# Fitting a helical minibinder to a DUF4292 protein

The site on this DUF4292 domain-containing protein, from the FCB group of bacteria, posed a mixed chemical problem. Methionine, isoleucine and tyrosine side chains lay among lysines, arginines and an aspartate, so a binder had to meet oily and charged surfaces at once.

Target sequence: MKRLVLPLLALLMVSGCSHRYYAEDLKSLSEADQGANTTVADDGTVTFTQGRLEISVRPMTDDELNRQFADYSSEGADSRNPYTFGNSTYFRSGETPQRFTVFRVSVSNYEYPKVYLDPTKVFITTSNGRKYYSLTLDMLEIYYRRYILGGSGGNAPGVDGIAYNVWNERDAILRRTLFADEQLFSAQERVGYLVFKPLSMDVDKLSVHVSDVVIRFDYQGDPAESIDIEMHFEREIGRIYPDGSRVASGS

Starting binder sequence: MEEEESEEEEEEKLFKLIKEALELRREGKLSREQEFYLFELITFYIFGENNDEIRKVAEKFEKAR

All structures, and all verdicts on whether binding rose, fell or held, were computed rather than measured. The binder had 65 residues and met the target with two helices; residues numbered 100 or higher belonged to the target. Each design was made from and compared with the incumbent, the best so far, and its substitutions were kept only if it took over that role.

## 1. Design E8K

The E8K variant lost much of its predicted affinity. In the binder's first helix, Glu8 had rested against target Gly129 and Lys131. Lysine instead met Gly129 and Arg130 and hydrogen-bonded to the Asn128 backbone, while the helix lost contacts with Thr120 and Tyr133. A positive charge probably suited this basic strand poorly.

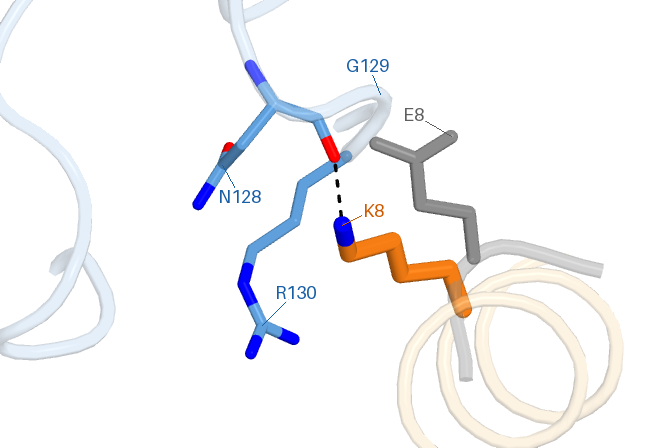
E8K near target Asn128, Gly129 and Arg130, with the old binder laid onto the new pose (old side chain gray, new orange, target blue). The close-ups each come from a single predicted structure, whose polar contacts are dashed; the text follows the consensus of the predictions, so the two can differ.

## 2. Design F39D

Under F39D, the modelled interface became neither stronger nor weaker, and the incumbent stayed. Phe39, in the second helix, had leaned on target Ile142 and Arg145. Aspartate still touched Ile142 and formed a salt bridge with Arg145, which may have repaid the loss of the ring.

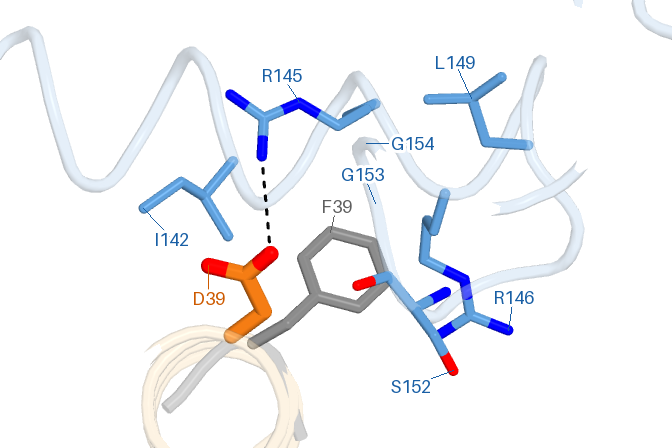
F39D beside target Ile142, Arg145 and Arg146.

## 3. Design L22F

According to the structural model, L22F left binding about the same, so it was not kept. Leu22, in the first helix, had touched target Asp138, and phenylalanine also reached Met139 and Ile142. Binder Glu11, however, lost its salt bridge to Lys197, perhaps cancelling the wider hydrophobic contact.

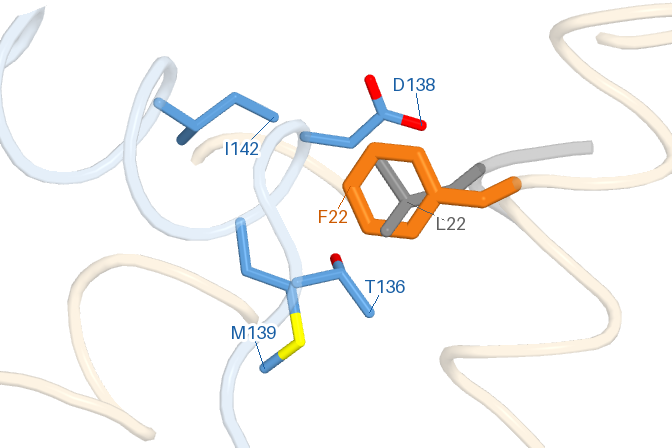
L22F with target Asp138, Met139 and Ile142.

## 4. Design F15K and K19L

Given F15K and K19L, the binder was expected to bind far worse. In the first helix, Phe15 had spanned target Thr120, Tyr133 and Met139. Lysine kept Tyr133 and hydrogen-bonded to the Thr120 backbone, but abandoned Met139. Leu19 still touched Thr120 without the hydrogen bond that Lys19 had made, and the Glu11 salt bridge disappeared. Either substitution could have been responsible.

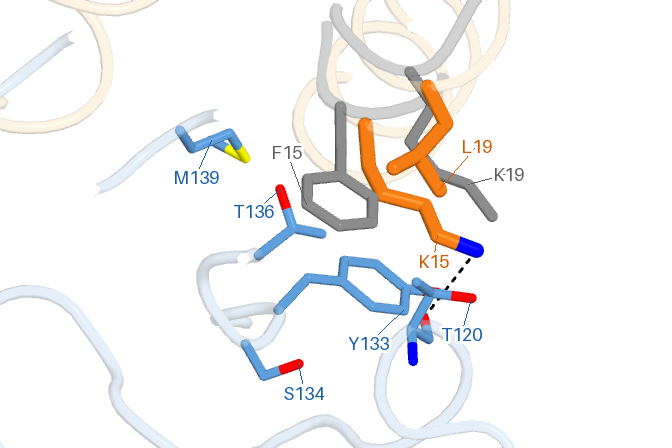
F15K and K19L near target Thr120, Tyr133 and Met139.

## 5. Design R25T

The R25T variant lost predicted affinity. Arg25, in the first helix, had sat near target Arg145, whereas threonine made no lasting target contact. Separating like charges would ordinarily help, so the contacts did not explain this result.

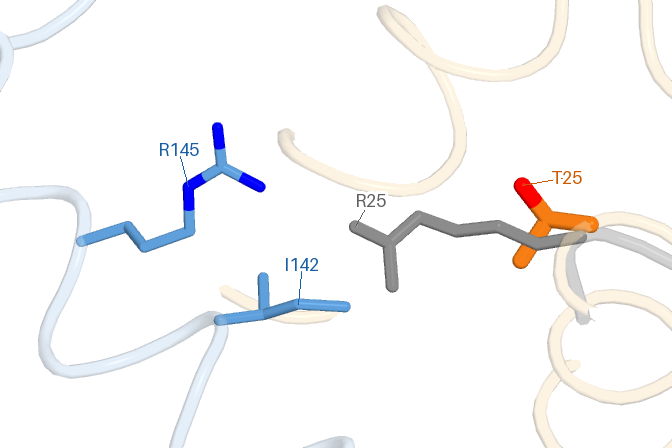
R25T near target Ile142 and Arg145.

## 6. Design F39A

Under F39A, the computed interface became weaker. The binder's ring had covered target Ile142 and Arg145, but alanine only grazed Ile142 and Arg146, and contacts elsewhere rearranged. Unlike aspartate, a methyl group apparently offered nothing in exchange for the lost packing.

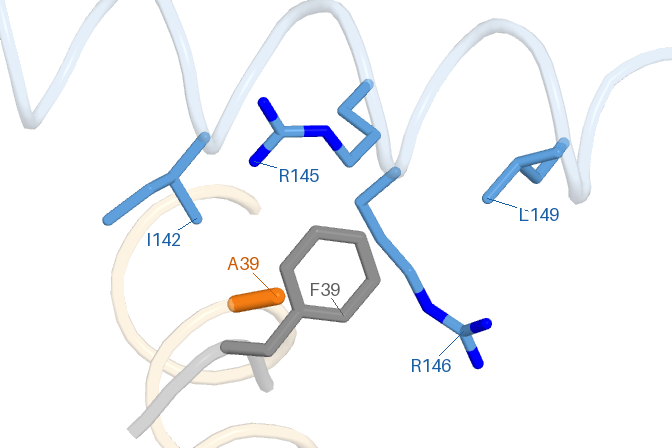
F39A opposite target Ile142, Arg145 and Arg146.

## 7. Design I42R

In the model, I42R sharply decreased binding. Ile42, in the second helix, had nestled against target Met139 and Ile142; with arginine, the binder could not be placed reliably. A long, charged side chain was probably too costly to bury against that nonpolar pair.

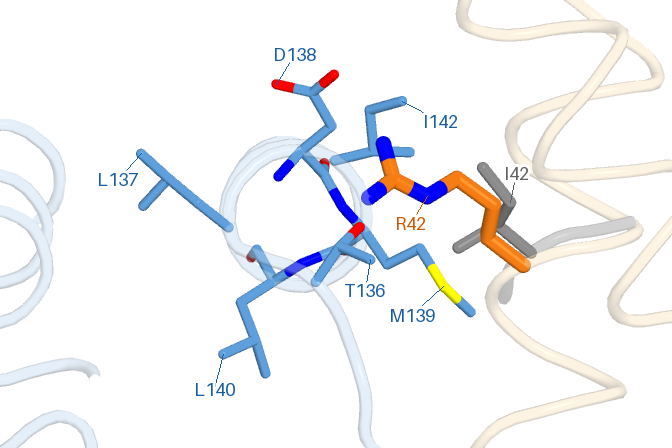
The I42R variant laid onto the earlier design's pose, near target Asp138, Met139 and Ile142.

## 8. Design E11Q

With E11Q, the binder was predicted to bind worse. Glu11, in the first helix, had lain against target Tyr133 and paired with Lys197, while neutral glutamine touched Tyr132 instead. Losing those interactions plausibly outweighed gains elsewhere, including a hydrogen bond from binder Tyr45 to the Tyr133 backbone.

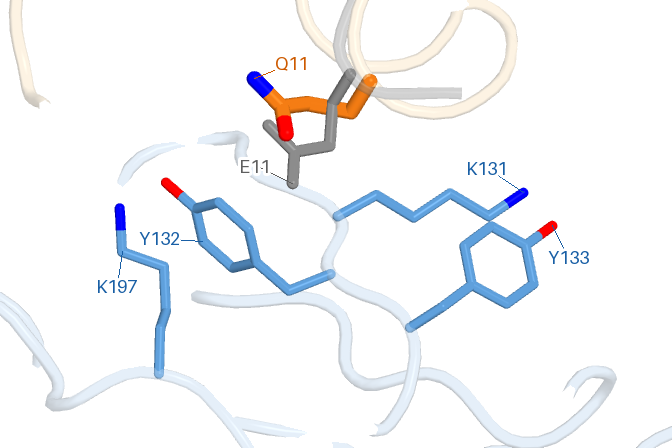
E11Q among target Tyr132, Tyr133 and Lys197.

## 9. Design F15V

The F15V variant suffered a large loss of computed affinity. Valine retained target Tyr133 but no longer reached Thr120 or Met139. The binder shifted, and its Lys19 let go of Thr120. This suggested that the large ring had both bridged the site and positioned its neighbours.

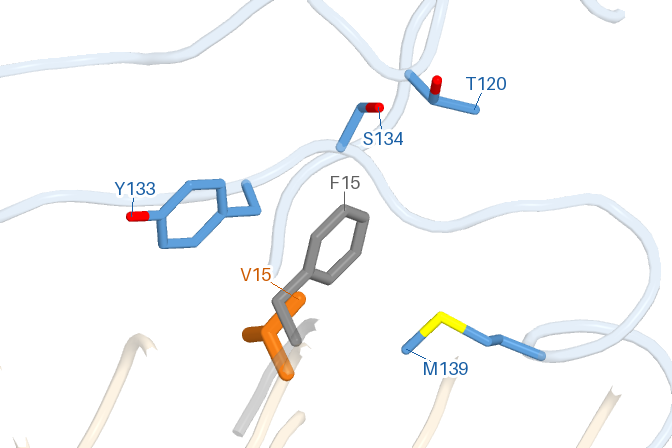
F15V with target Thr120, Tyr133 and Met139.

## 10. Design Y45V

Under Y45V, the predicted interface became far weaker. Tyr45, in the second helix, had pressed against target Met139 and Lys197, with its backbone hydrogen-bonded to the lysine. The variant had no dependable bound arrangement. Valine, short and less suited to helices, presumably could not replace the ring's broad surface.

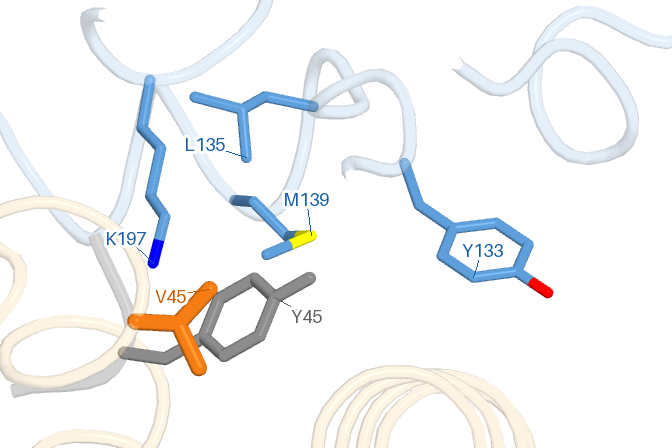
Y45V near target Leu135, Met139 and Lys197.

## 11. Design R25H and F47P

According to the model, R25H with F47P greatly decreased binding. Binder Arg25 had been near target Arg145, and Phe47 had lain against Tyr143 and Arg146; afterwards the binder's placement was uncertain. Proline removed an aromatic surface and may have distorted the second helix, though its effect could not be separated from the histidine's.

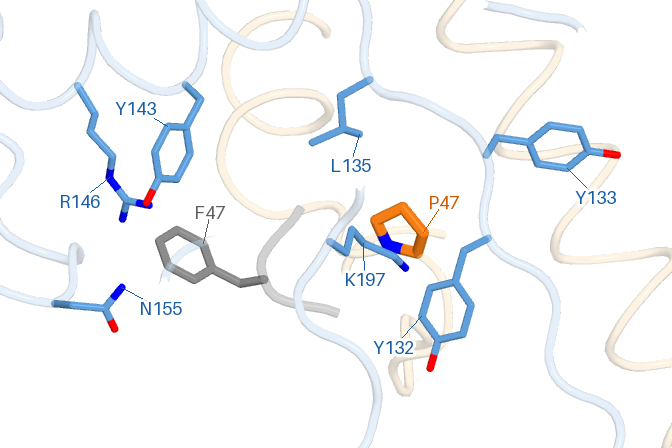
F47P near target Tyr143 and Arg146, with the variant laid onto the earlier design's pose.

## 12. Design I18L and I46V

Given I18L and I46V, the binder was expected to bind much as before, and neither was kept. Position 18, in the first helix, still touched target Met139. In the second helix, Val46 retained Leu135 and Tyr143 but exchanged Met139 for Phe100. Met139 also gained binder Leu22 and lost Tyr45, so these conservative substitutions seemed merely to redistribute the packing.

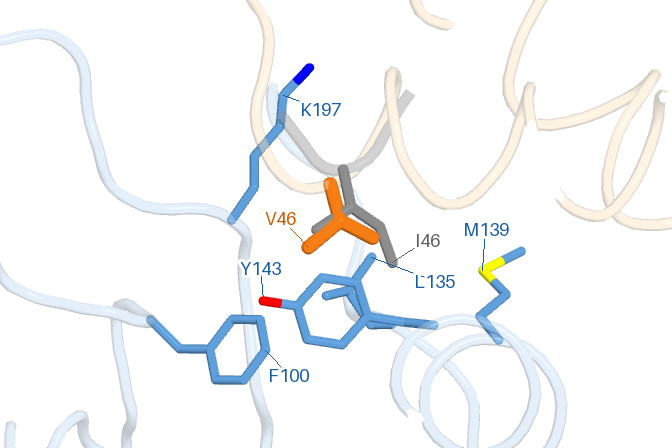
I46V among target Phe100, Leu135, Met139 and Tyr143.

## 13. Design E12W

The E12W variant lost a great deal of predicted affinity. Tryptophan touched target Tyr133 from the first helix, as glutamate had. Binder Glu8 gained a salt bridge with Lys131, but Glu11 parted from Tyr133 and Phe15 from Thr120. The bulky ring may have crowded its neighbours, and losing an acid near the basic strand may also have mattered.

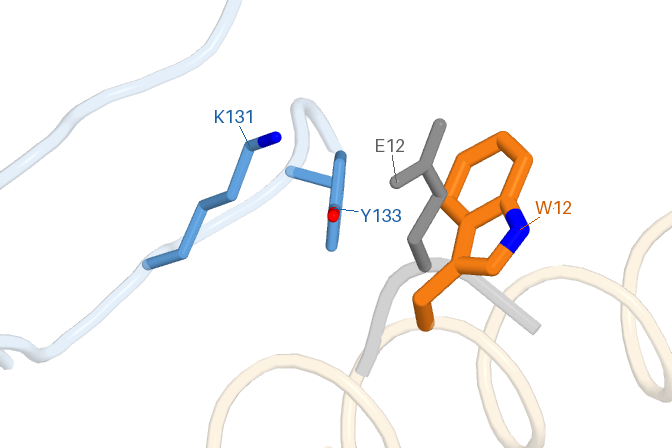
E12W beside target Lys131 and Tyr133.

## 14. Design E8A

Under E8A, the modelled interface became stronger, and this design became the incumbent. Alanine kept the contact with target Lys131 and gave up Gly129, which did not itself explain the gain. A small, helix-favoring residue possibly sat against this strand more comfortably than either glutamate or lysine.

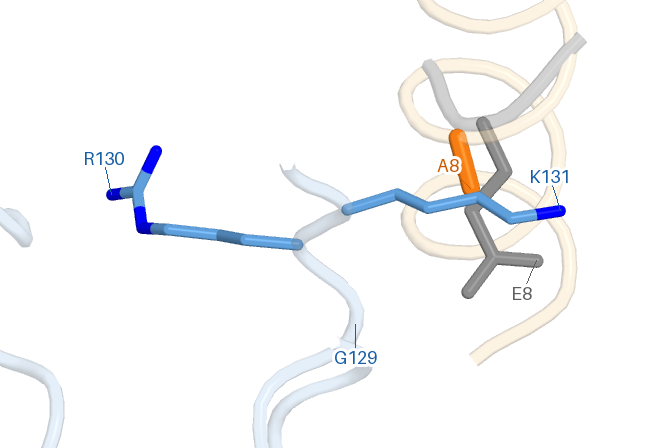
E8A facing target Gly129, Arg130 and Lys131.

## 15. Design E4L and F15V

In the model, adding E4L and F15V to the E8A incumbent decreased binding steeply. Glu4, in a binder loop, had lacked a stable partner, while leucine reached target Asn128 and Arg130. Val15 again held only Tyr133, Lys19 again left Thr120, and Tyr45 lost its backbone hydrogen bond. Given its earlier effect alone, F15V was the likely cause.

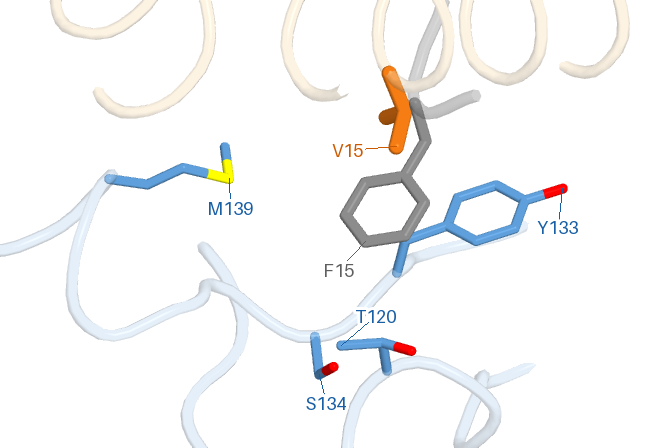
F15V near target Thr120, Tyr133, Ser134 and Met139.

## 16. Design F39Y

With F39Y, the binder was predicted to bind about as well, and the incumbent stood. Tyrosine covered target Ile142 and Arg145 as phenylalanine had, so its hydroxyl appeared to add little. Binder Tyr45 lost its backbone hydrogen bond to Lys197 without evident cost.

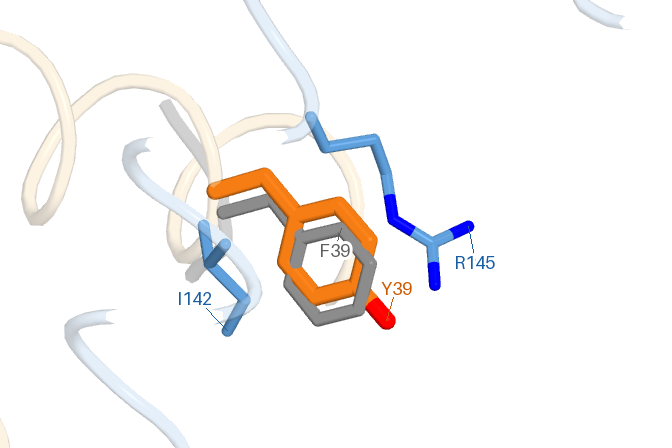
F39Y against target Ile142 and Arg145.

## 17. Design F15Y and I18M

The variant with F15Y and I18M gained predicted affinity and became the incumbent. Tyr15 preserved the ring's contacts with target Thr120, Tyr133 and Met139, and also touched Ser134 and hydrogen-bonded to its backbone. Met18, like isoleucine, rested on Met139, which gained binder Leu22 and lost Tyr45. The new hydrogen bond was a plausible source of the gain, but neither substitution was tested alone.

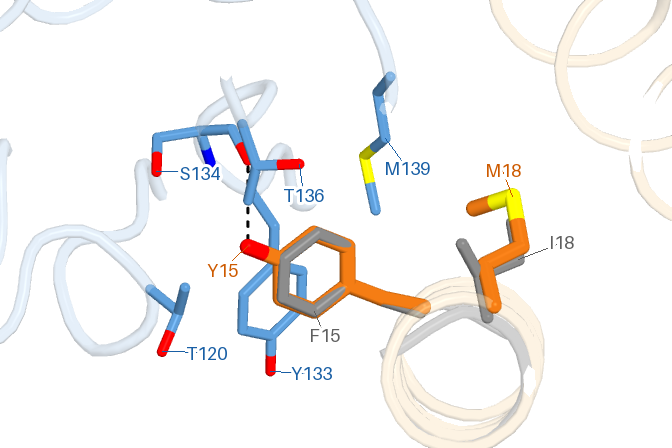
F15Y and I18M with target Thr120, Tyr133, Ser134 and Met139.

## The resulting binder and the target's preferences

The best design carried E8A, F15Y and I18M. It was predicted to bind far better than the starting binder, through a confidently modelled interface.

Final binder sequence: MEEEESEAEEEEKLYKLMKEALELRREGKLSREQEFYLFELITFYIFGENNDEIRKVAEKFEKAR

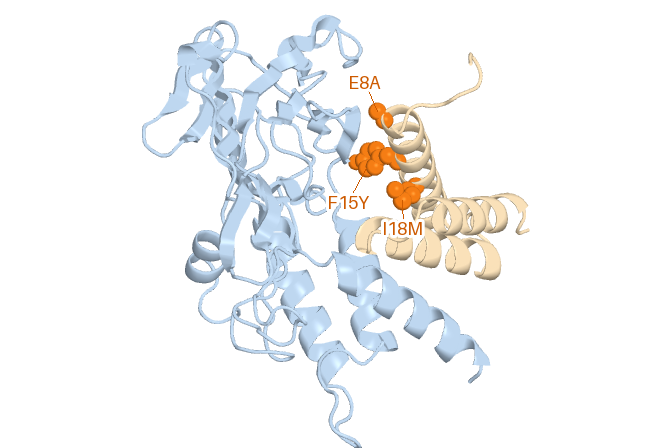
The whole final complex, with the target pale blue, the binder pale orange and the side chains that differed from the start as orange spheres.

The predictions favored a hydrophobic core over target Met139 and Ile142, with a nonpolar side chain at binder position 42 and aromatic rings at 15 and 45. The best combination paired Tyr15, which reached the Ser134 backbone, with Met18. Positions 18, 22 and 46 tolerated the hydrophobic alternatives tried, while position 39 accepted either a ring or an acid able to pair with Arg145.

Around that core, the predictions favored alanine at binder position 8, arginine at 25, and glutamates at 11 and 12. In the final model, binder Glu7, Glu12 and Arg26 formed salt bridges with target Arg130, Lys131 and Asp138, respectively. The computed results argued against positive charge at 8 or 42, tryptophan at 12, small side chains at 15, 39 or 45 and, less certainly, proline at 47.